Side-chain swaps in a minibinder against a mitochondrial glycoprotein family protein

The surface covered by the binder is formed by two helical stretches of the target, together with neighbouring loops and a short piece of strand. It is rich in acidic side chains, with nonpolar residues set among them. The target is a mitochondrial glycoprotein family protein from Maleae, and the binder is a 64-residue minibinder. All structures and binding outcomes described here come from computation, and none has been measured.

Target sequence: MAFTSILRRSASSLAPLASRLARGQRSYHGAVATAVNHFNFSRKHTQPTPFVLTPRYYSSHSSDQSLIRVIESEIKCAEETEDLDKVEEIPSSFPFKIEDTPGIQTVTLKRTYQGEDIQVEVHMPDLVTGEDDNDDNQNDDNDEHANQSSIPLVVTVSKGNGPVLEFSVTAYPDEFQIDSLAVKNPEDSEDQIAYEGPDFHDLDENLQKAFHKYLEVRGIKPSTTNFLHEYMLNKDSKEYANWLQQLKRFVEA

Starting binder sequence: MRRRRRSYWSRKLILILDFARARRDEMTDAERDRWAKVAYRLLRLIPDEEERARFAREIEEVFS

Here is the predicted structure of the unmutated complex.
């Protein structure tokens, strides 16, 4: 789905936050050290252990030990948070099957509804507004309204081999908003950009309410969005801890 | 003094507080206690004292 691919690229824009955390810990000496290590390319594979070969370079690599200790400290914090925000039970009223793959930024929900196949792609929680320095510590009432947790969703409703409805949704803890709606025709592969309609919020108010209800009866409702927030907070904690472990293993190698 | 950029922990705390605020009337005592523990743990990870003081008041408001 081309529209789904675009949203996945948008979700990957959240990855810069994790990348910025890693960059914030890196010194520019690391890049120079990589260039200096070009000498180790000497093409000799007969050496028994490379670390034995260069003991007098040990001090030039010692700066990585402080990085490793900082990563280890962050891992302890991340693992403790993961244990505390663990989801104990999926509510019995939760209407979707959850497909959650470790290491993947999104979670997929699936169900059937009166012969329809419904899929929801769930993205990591994000703050809708008030994320820059200007919102911090201001004594303006608008700053409090600007800090709102949200989860981007892509909802797909299909009825077999025909056209598919694709909704872009912003899920708040106890409500949701439809951002866009497109009709996708799978046999029109030559058309790379389907008409997406006007901005959803420019539609007639009764039409907006009708599509909101349409999603509600299919399971996109306050209890669902509230549980998804809890679930994705824990998912992020698990993925952060795993990502830190990957960083540690790389730096240690 | 220039305001600091939000840390990973500060952003996660903000997300949790908004989630809990939206569910304030629906949370059980056990849920409230669990999320309060998470919030106070995150609070200890925030380095700026003024920011910690602000969040401490907010945690008390949300979970009291």
């Amino acid at each position: 789905m081309a529209f789904t691919s675009i949203l996945r690229r948008s979700a990957s824009s959240l990855a810069p936050l994790a990348s910025r955390l890693a960059r914030g810990q890196r010194s520019y000496h690391g890049a120079v050290a990589t260039a200096v290590n070009h000498f180790n390319f000497s093409r000799k594979h007969t050496q028994p252990t490379p670390f034995v070969l260069t003991p007098r370079y040990y001090s030039s690599h010692s700066s990585d030990q402080s990085l490793i200790r900082v990563i280890e400290s962050e891992i302890k914090c991340a693992e403790e948070t993961e244990d505390l925000d663990k989801v104990e039970e999926i509510p019995s009223s939760f209407p979707f099957k959850i497909e959650d793959t470790p290491g993947i930024q999104t979670v997929t929900l699936k169900r059937t509804y009166q012969g329809e196949d419904i899929q929801v792609e769930v993205h990591m929680p994000d703050l809708v507004t008030g994320e820059d320095d200007n919102d911090d510590n201001q004594n303006d009432d608008n700053d409090e309204h600007a800090n709102q947790s949200s989860i981007p969703l892509v909802v797909t409703v299909s009825k077999g081999n025909g056209p598919v409805l694709e909704f872009s949704v912003t899920a708040y803890p106890d409500e949701f908003q439809i951002d866009s709606l497109a009709v996708k025709n799978p046999e029109d592969s030559e058309d790379q950009i389907a008409y997406e309609g006007p901005d959803f919020h420019d539609l007639d108010e009764n039409l907006q309410k009708a599509f909101h209800k349409y999603l509600e009866v299919r399971g996109i409702k306050p209890s669902t969005t509230n549980f998804l927030h809890e679930y994705m907070l824990n998912k992020d904690s698990k993925e952060y801890a795993n990502w830190l472990q990957q960083l540690k293993r790389f730096v240690e190698a | 003094m220039r305001r600091r950029r939000r840390s990973y922990w500060s952003r996660k705390l903000i997300l949790i507080l908004d989630f809990a605020r939206a569910r304030r009337d629906e949370m059980t005592d056990a849920e409230r206690d669990r999320w309060a523990k998470v919030a106070y743990r995150l609070l200890r990870l925030i380095p700026d004292e003024e920011e910690r003081a602000r969040f401490a008041r907010e945690i008390e408001e949300v979970f009291s």

The binder's first helix runs from target Glu74 and Tyr240, past Leu127 and Leu233, to Pro173 and Asn226. Its second helix faces target Glu80, Leu84, Asp85 and Glu230. Each design is made from, and compared with, the best one so far, called the baseline.

Design 1. Lys12→Tyr is predicted to destabilize the complex severely. In the baseline, this first-helix lysine forms a salt bridge with target Asp236, hydrogen-bonds to Ser237 and the backbone of Leu233, and rests against Thr81. The variant cannot be placed reliably, so its contacts are unknown, but a neutral ring is probably a poor substitute for a flexible cation beside an aspartate. The starting binder remains the baseline.

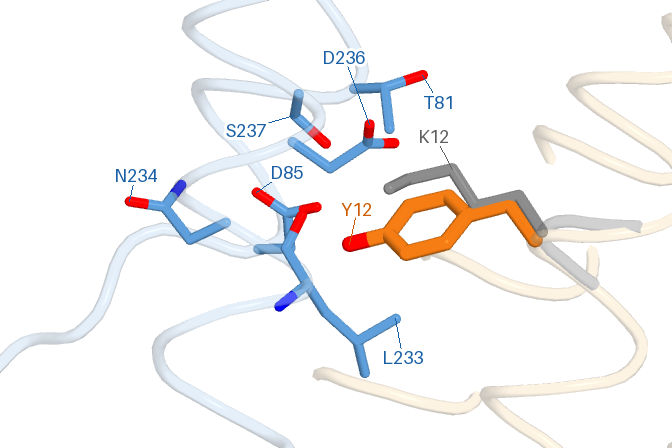
Lys12→Tyr overlaid on the baseline pose, with the old side chain in gray, the new one in orange, and target residues including Thr81, Asp236 and Ser237 in blue. Only one of the repeated predictions is pictured each time, with dashes for its possible hydrogen bonds; the text goes by what most predictions agree on, which may be fewer bonds.

Design 2. Asp18→Leu gives a binder expected to be tighter than the baseline. The aspartate, in the first helix, touches target Gln148 and Ser149 and hydrogen-bonds to the latter's backbone, whereas leucine lies along Ala146, Asn147 and Gln148. The pose shifts, with binder Arg23 gaining a salt bridge to target Glu230 and binder Leu15 leaving Ser149. Nonpolar packing and one less negative charge against an acidic target may outweigh the lost hydrogen bond. This design becomes the baseline.

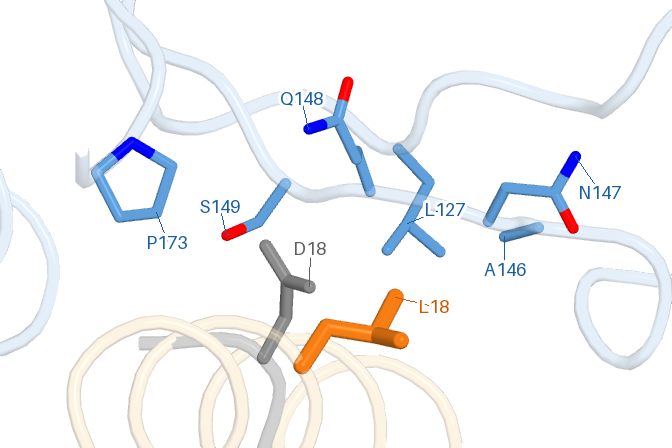
Asp18→Leu beside target Ala146, Asn147, Gln148 and Ser149.

Design 3. Arg2→Met with Ile14→Leu is estimated to boost binding. Binder position 2, in a loop, has no lasting contact before or after, and either side chain at first-helix position 14 sits against target Leu127. Binder Leu18 loses touch with target Ala146. The contacts do not explain the gain, and neither swap can be credited alone. Both pass into the new baseline.

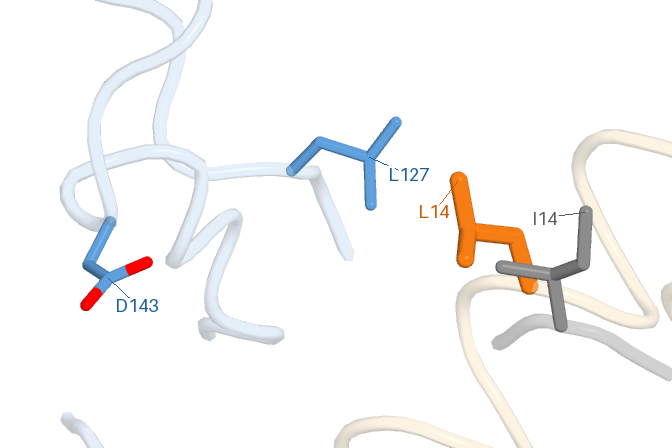
Ile14→Leu with target Leu127 and Asp143.

Design 4. Arg5→Ser with Lys37→Glu leaves the predicted stability of the complex about the same. Loop position 5 makes no persistent contact, and second-helix position 37 only grazes target Leu84 whichever charge it carries. Binder Arg11 picks up a contact with target Leu127. Both swapped sites appear peripheral, and the baseline stays.

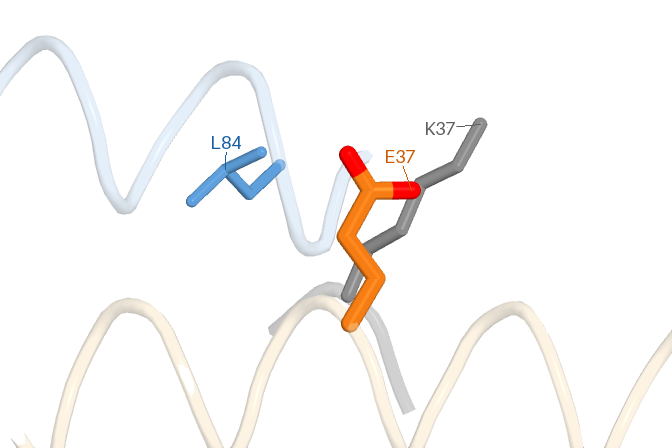
Lys37→Glu near target Leu84.

Design 5. Val38→Arg yields a binder modelled as on par with the baseline. The second-helix valine lies against target Leu84 and Asp85, while arginine forms a salt bridge with Glu82 and hydrogen bonds with Asn234 and Ser237. As the pose adjusts, binder Leu15 and Phe19 reach target Leu233, but Trp9 and Lys12 leave target Thr81 and Arg23 loses its salt bridge. The gains and losses plausibly cancel, and valine is retained.

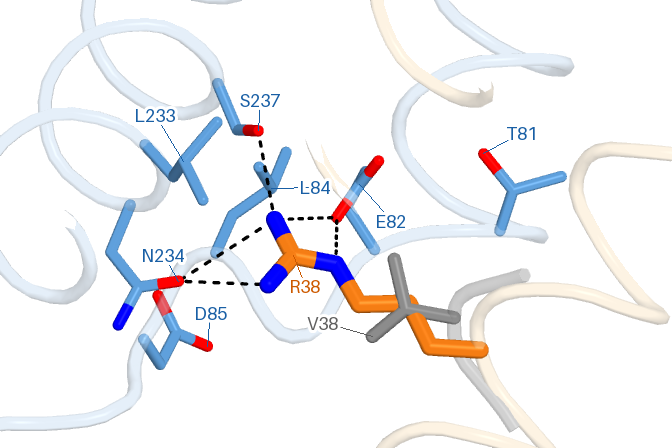
Val38→Arg among target Glu82, Leu84, Asp85, Asn234 and Ser237.

Design 6. Lys12→Tyr, now on the current baseline, is estimated to diminish binding greatly. Here a shifted pose is obtained, in which tyrosine keeps the backbone hydrogen bond to target Leu233 and adds one to Asp85. The salt bridge to Asp236 and hydrogen bond to Ser237 disappear, as does binder Tyr8's hydrogen bond to Asp236. The ring apparently cannot replace the polar network around the lysine, and the swap is dropped.

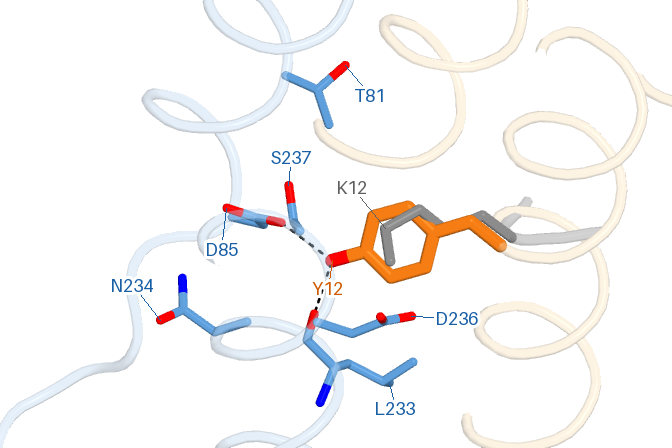
Lys12→Tyr with target Asp85, Leu233, Asp236 and Ser237.

Design 7. Arg34→Phe with Trp35→Ile strongly destabilizes the modelled complex. In the baseline's second helix, Arg34 pairs with target Glu88 and Glu230, and Trp35 spreads over Asp85, Glu230 and Leu233. No trustworthy pose emerges for the variant. Losing the charge, the broad ring or both could be responsible, and neither swap is kept.

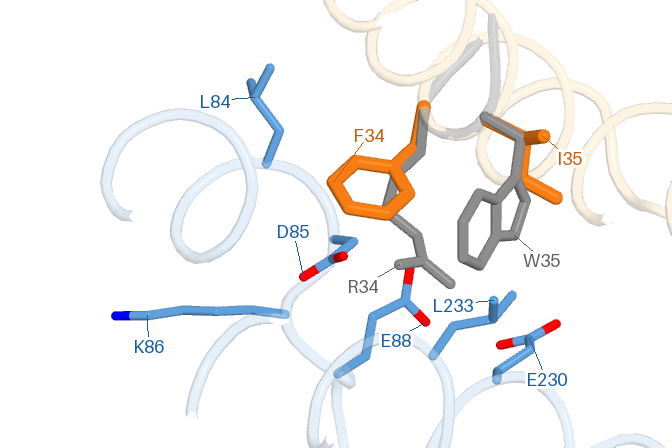
Arg34→Phe and Trp35→Ile overlaid on the baseline pose, with target Asp85, Glu88, Glu230 and Leu233.

Design 8. Leu18→Asn with Leu42→Tyr is expected to make the binder far looser. Asparagine trades leucine's packing against target Asn147 and Gln148 for a hydrogen bond to the Asn147 backbone. Second-helix position 42 goes from brushing target Thr81 to brushing Ser237, and the altered pose takes binder Trp9 and Lys12 off Thr81. The result fits a nonpolar preference at position 18, although the bulkier tyrosine may also matter. The baseline stands.

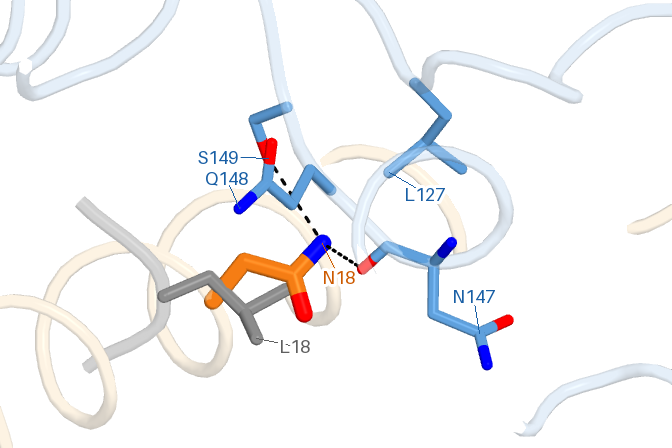
Leu18→Asn beside target Asn147, Gln148 and Ser149.

Design 9. Leu15→Gln with Arg23→Gln, both in the first helix, sharply diminishes computed binding. Leu15 nestles among target Pro125, Asp126, Leu127 and Ser149, whereas glutamine packs only against Leu127 and hydrogen-bonds to the Pro125 backbone. Gln23 still meets target Asn226 but cannot form the salt bridge to Glu230. Reduced packing and lost charge pairing are both plausible causes, and the swaps are discarded.

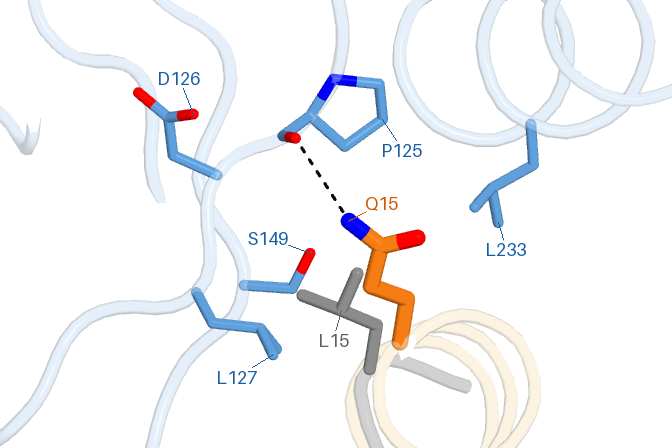
Leu15→Gln among target Pro125, Asp126, Leu127 and Ser149.

Design 10. Glu31→Phe with Leu42→Phe, both in the second helix, is predicted to destabilize the complex greatly. Replacing Glu31 removes a like charge near target Glu230, but the new ring finds no steady partner. Phe42 presses against target Ser237, the pose moves, and binder Tyr8 and Trp9 lose their hydrogen bonds to Asp236 and Glu74, respectively. As in design 8, a ring at position 42 may displace the first helix, though neither design isolates it. The baseline is unchanged.

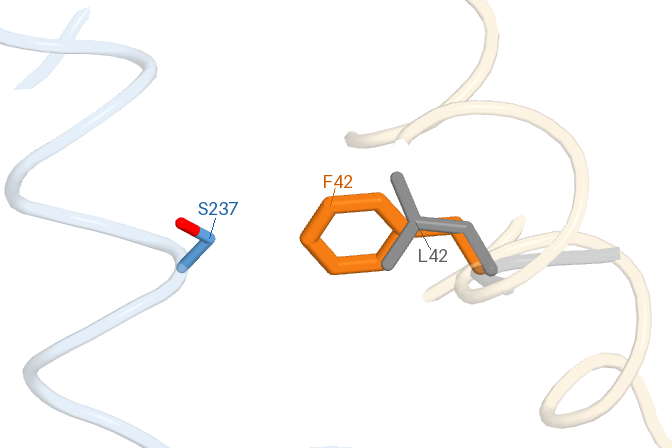
Leu42→Phe near target Ser237, with the baseline binder overlaid on the new pose.

Design 11. Arg6→Leu with Trp35→Tyr produces a binder modelled as much looser. Loop position 6 has no stable contact in either the baseline or the variant. Tyr35 hydrogen-bonds to target Glu230 but gives up tryptophan's packing against Asp85 and Leu233, and in the shifted pose binder Ile16 also leaves Leu233. Poorer coverage of this nonpolar residue is a likely explanation. Neither swap is carried forward.

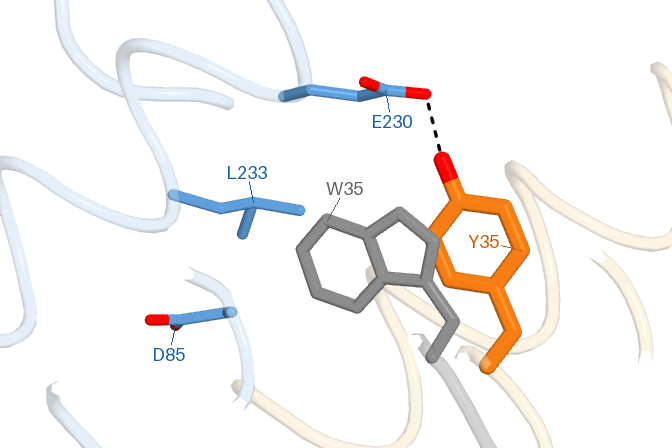
Trp35→Tyr with target Asp85, Glu230 and Leu233.

Design 12. Trp9→Val with Glu26→Gln, both in the first helix, is estimated to diminish binding. Trp9 hydrogen-bonds to target Glu74 and lies across Cys77, Ala78, Thr81 and Tyr240, while valine, in a shifted pose, scarcely reaches Cys77. Gln26 adds only a glancing contact with target Asn226. The missing indole probably accounts for the decline, and the baseline is kept.

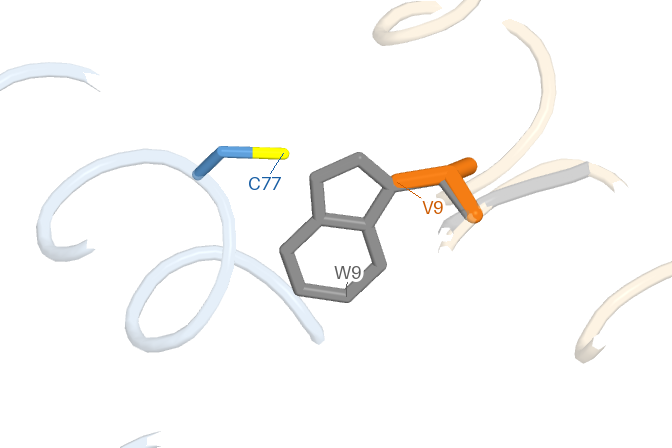
Trp9→Val near target Cys77, with the baseline binder overlaid on the new pose.

Design 13. Arg23→Ser with Arg41→Asn severely destabilizes the predicted complex. In the baseline, Arg23 pairs with target Glu230, and second-helix Arg41 pairs with Glu80 while leaning on Leu84. The variant's placement is too uncertain to assign contacts. Short, neutral side chains presumably complement these glutamates poorly, and both arginines are retained.

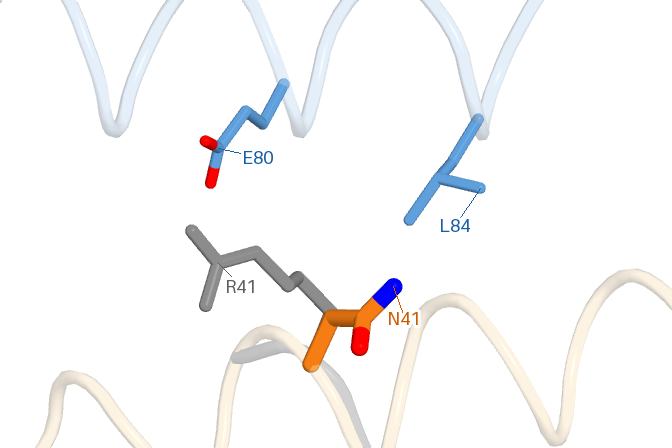
Arg41→Asn overlaid on the baseline pose, with target Glu80 and Leu84.

Design 14. Leu15→Asn with Val38→Ala is expected to loosen the binder. Asparagine hydrogen-bonds to target Ser149 and His229 and stays against Leu127 but leaves Pro125 and Asp126, while alanine keeps Leu84 and loses Asp85. The pose changes, giving binder Lys12 and Arg41 salt bridges to target Asp85 and Asp83, respectively, while breaking that between Arg11 and Asp126. The new polar contacts seem not to repay the lost packing, so the baseline stays.

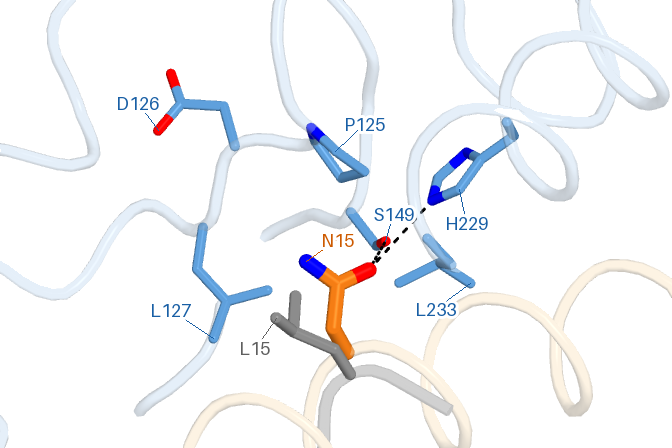
Leu15→Asn among target Pro125, Leu127, Ser149 and His229.

Design 15. Trp9→Gln with Lys12→Tyr greatly diminishes computed binding. Glutamine preserves the hydrogen bond to target Glu74 without tryptophan's packing, and tyrosine again lacks the salt bridge to Asp236. The binder shifts, also losing Tyr8's hydrogen bond and Arg23's salt bridge. Because Lys12→Tyr alone carries a large predicted penalty, the cost of Gln9 cannot be judged. Neither swap is adopted.

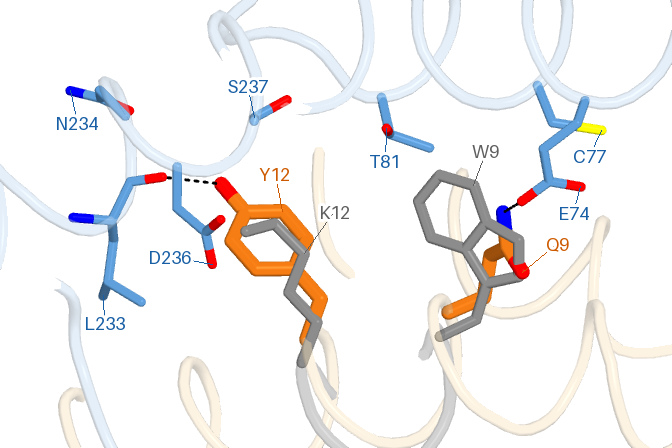
Trp9→Gln and Lys12→Tyr with target Glu74, Leu233, Asp236 and Ser237.

The best binder overall is design 3, which carries Arg2→Met, Ile14→Leu and Asp18→Leu. It is predicted to bind far better than the starting design, and its interface is modelled with confidence.

Final binder sequence: MMRRRRSYWSRKLLLILLFARARRDEMTDAERDRWAKVAYRLLRLIPDEEERARFAREIEEVFS

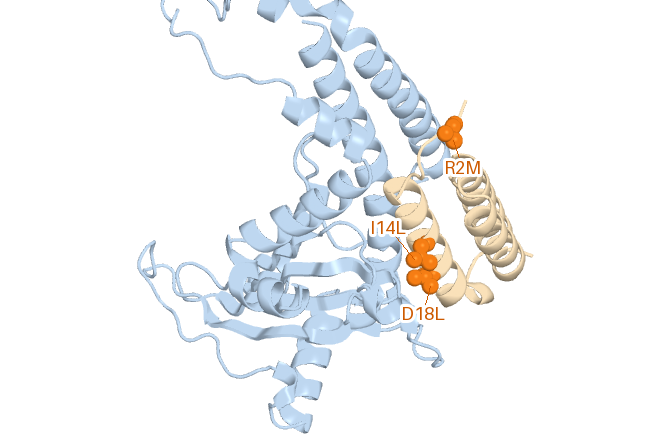
The final complex, with the target in pale blue, the binder in pale orange, and the side chains that differ from the start as orange spheres.

Against this target, the predictions favor positive side chains facing the acidic residues, combined with close packing over the surface between them. Single swaps give the clearest evidence, supporting lysine over tyrosine at binder position 12, beside target Asp236, and leucine over aspartate at position 18, along target Asn147 and Gln148. Paired swaps suggest keeping tryptophan at binder positions 9 and 35, leucine at 15, and arginine at 23, 34 and 41. Met2 and Leu14 are supported only as a pair, while positions 5, 37 and 38 tolerate some change. The predictions argue against removing the interfacial arginines, shrinking the tryptophans, trading leucine packing for hydrogen bonds and, more tentatively, placing an aromatic ring at position 42.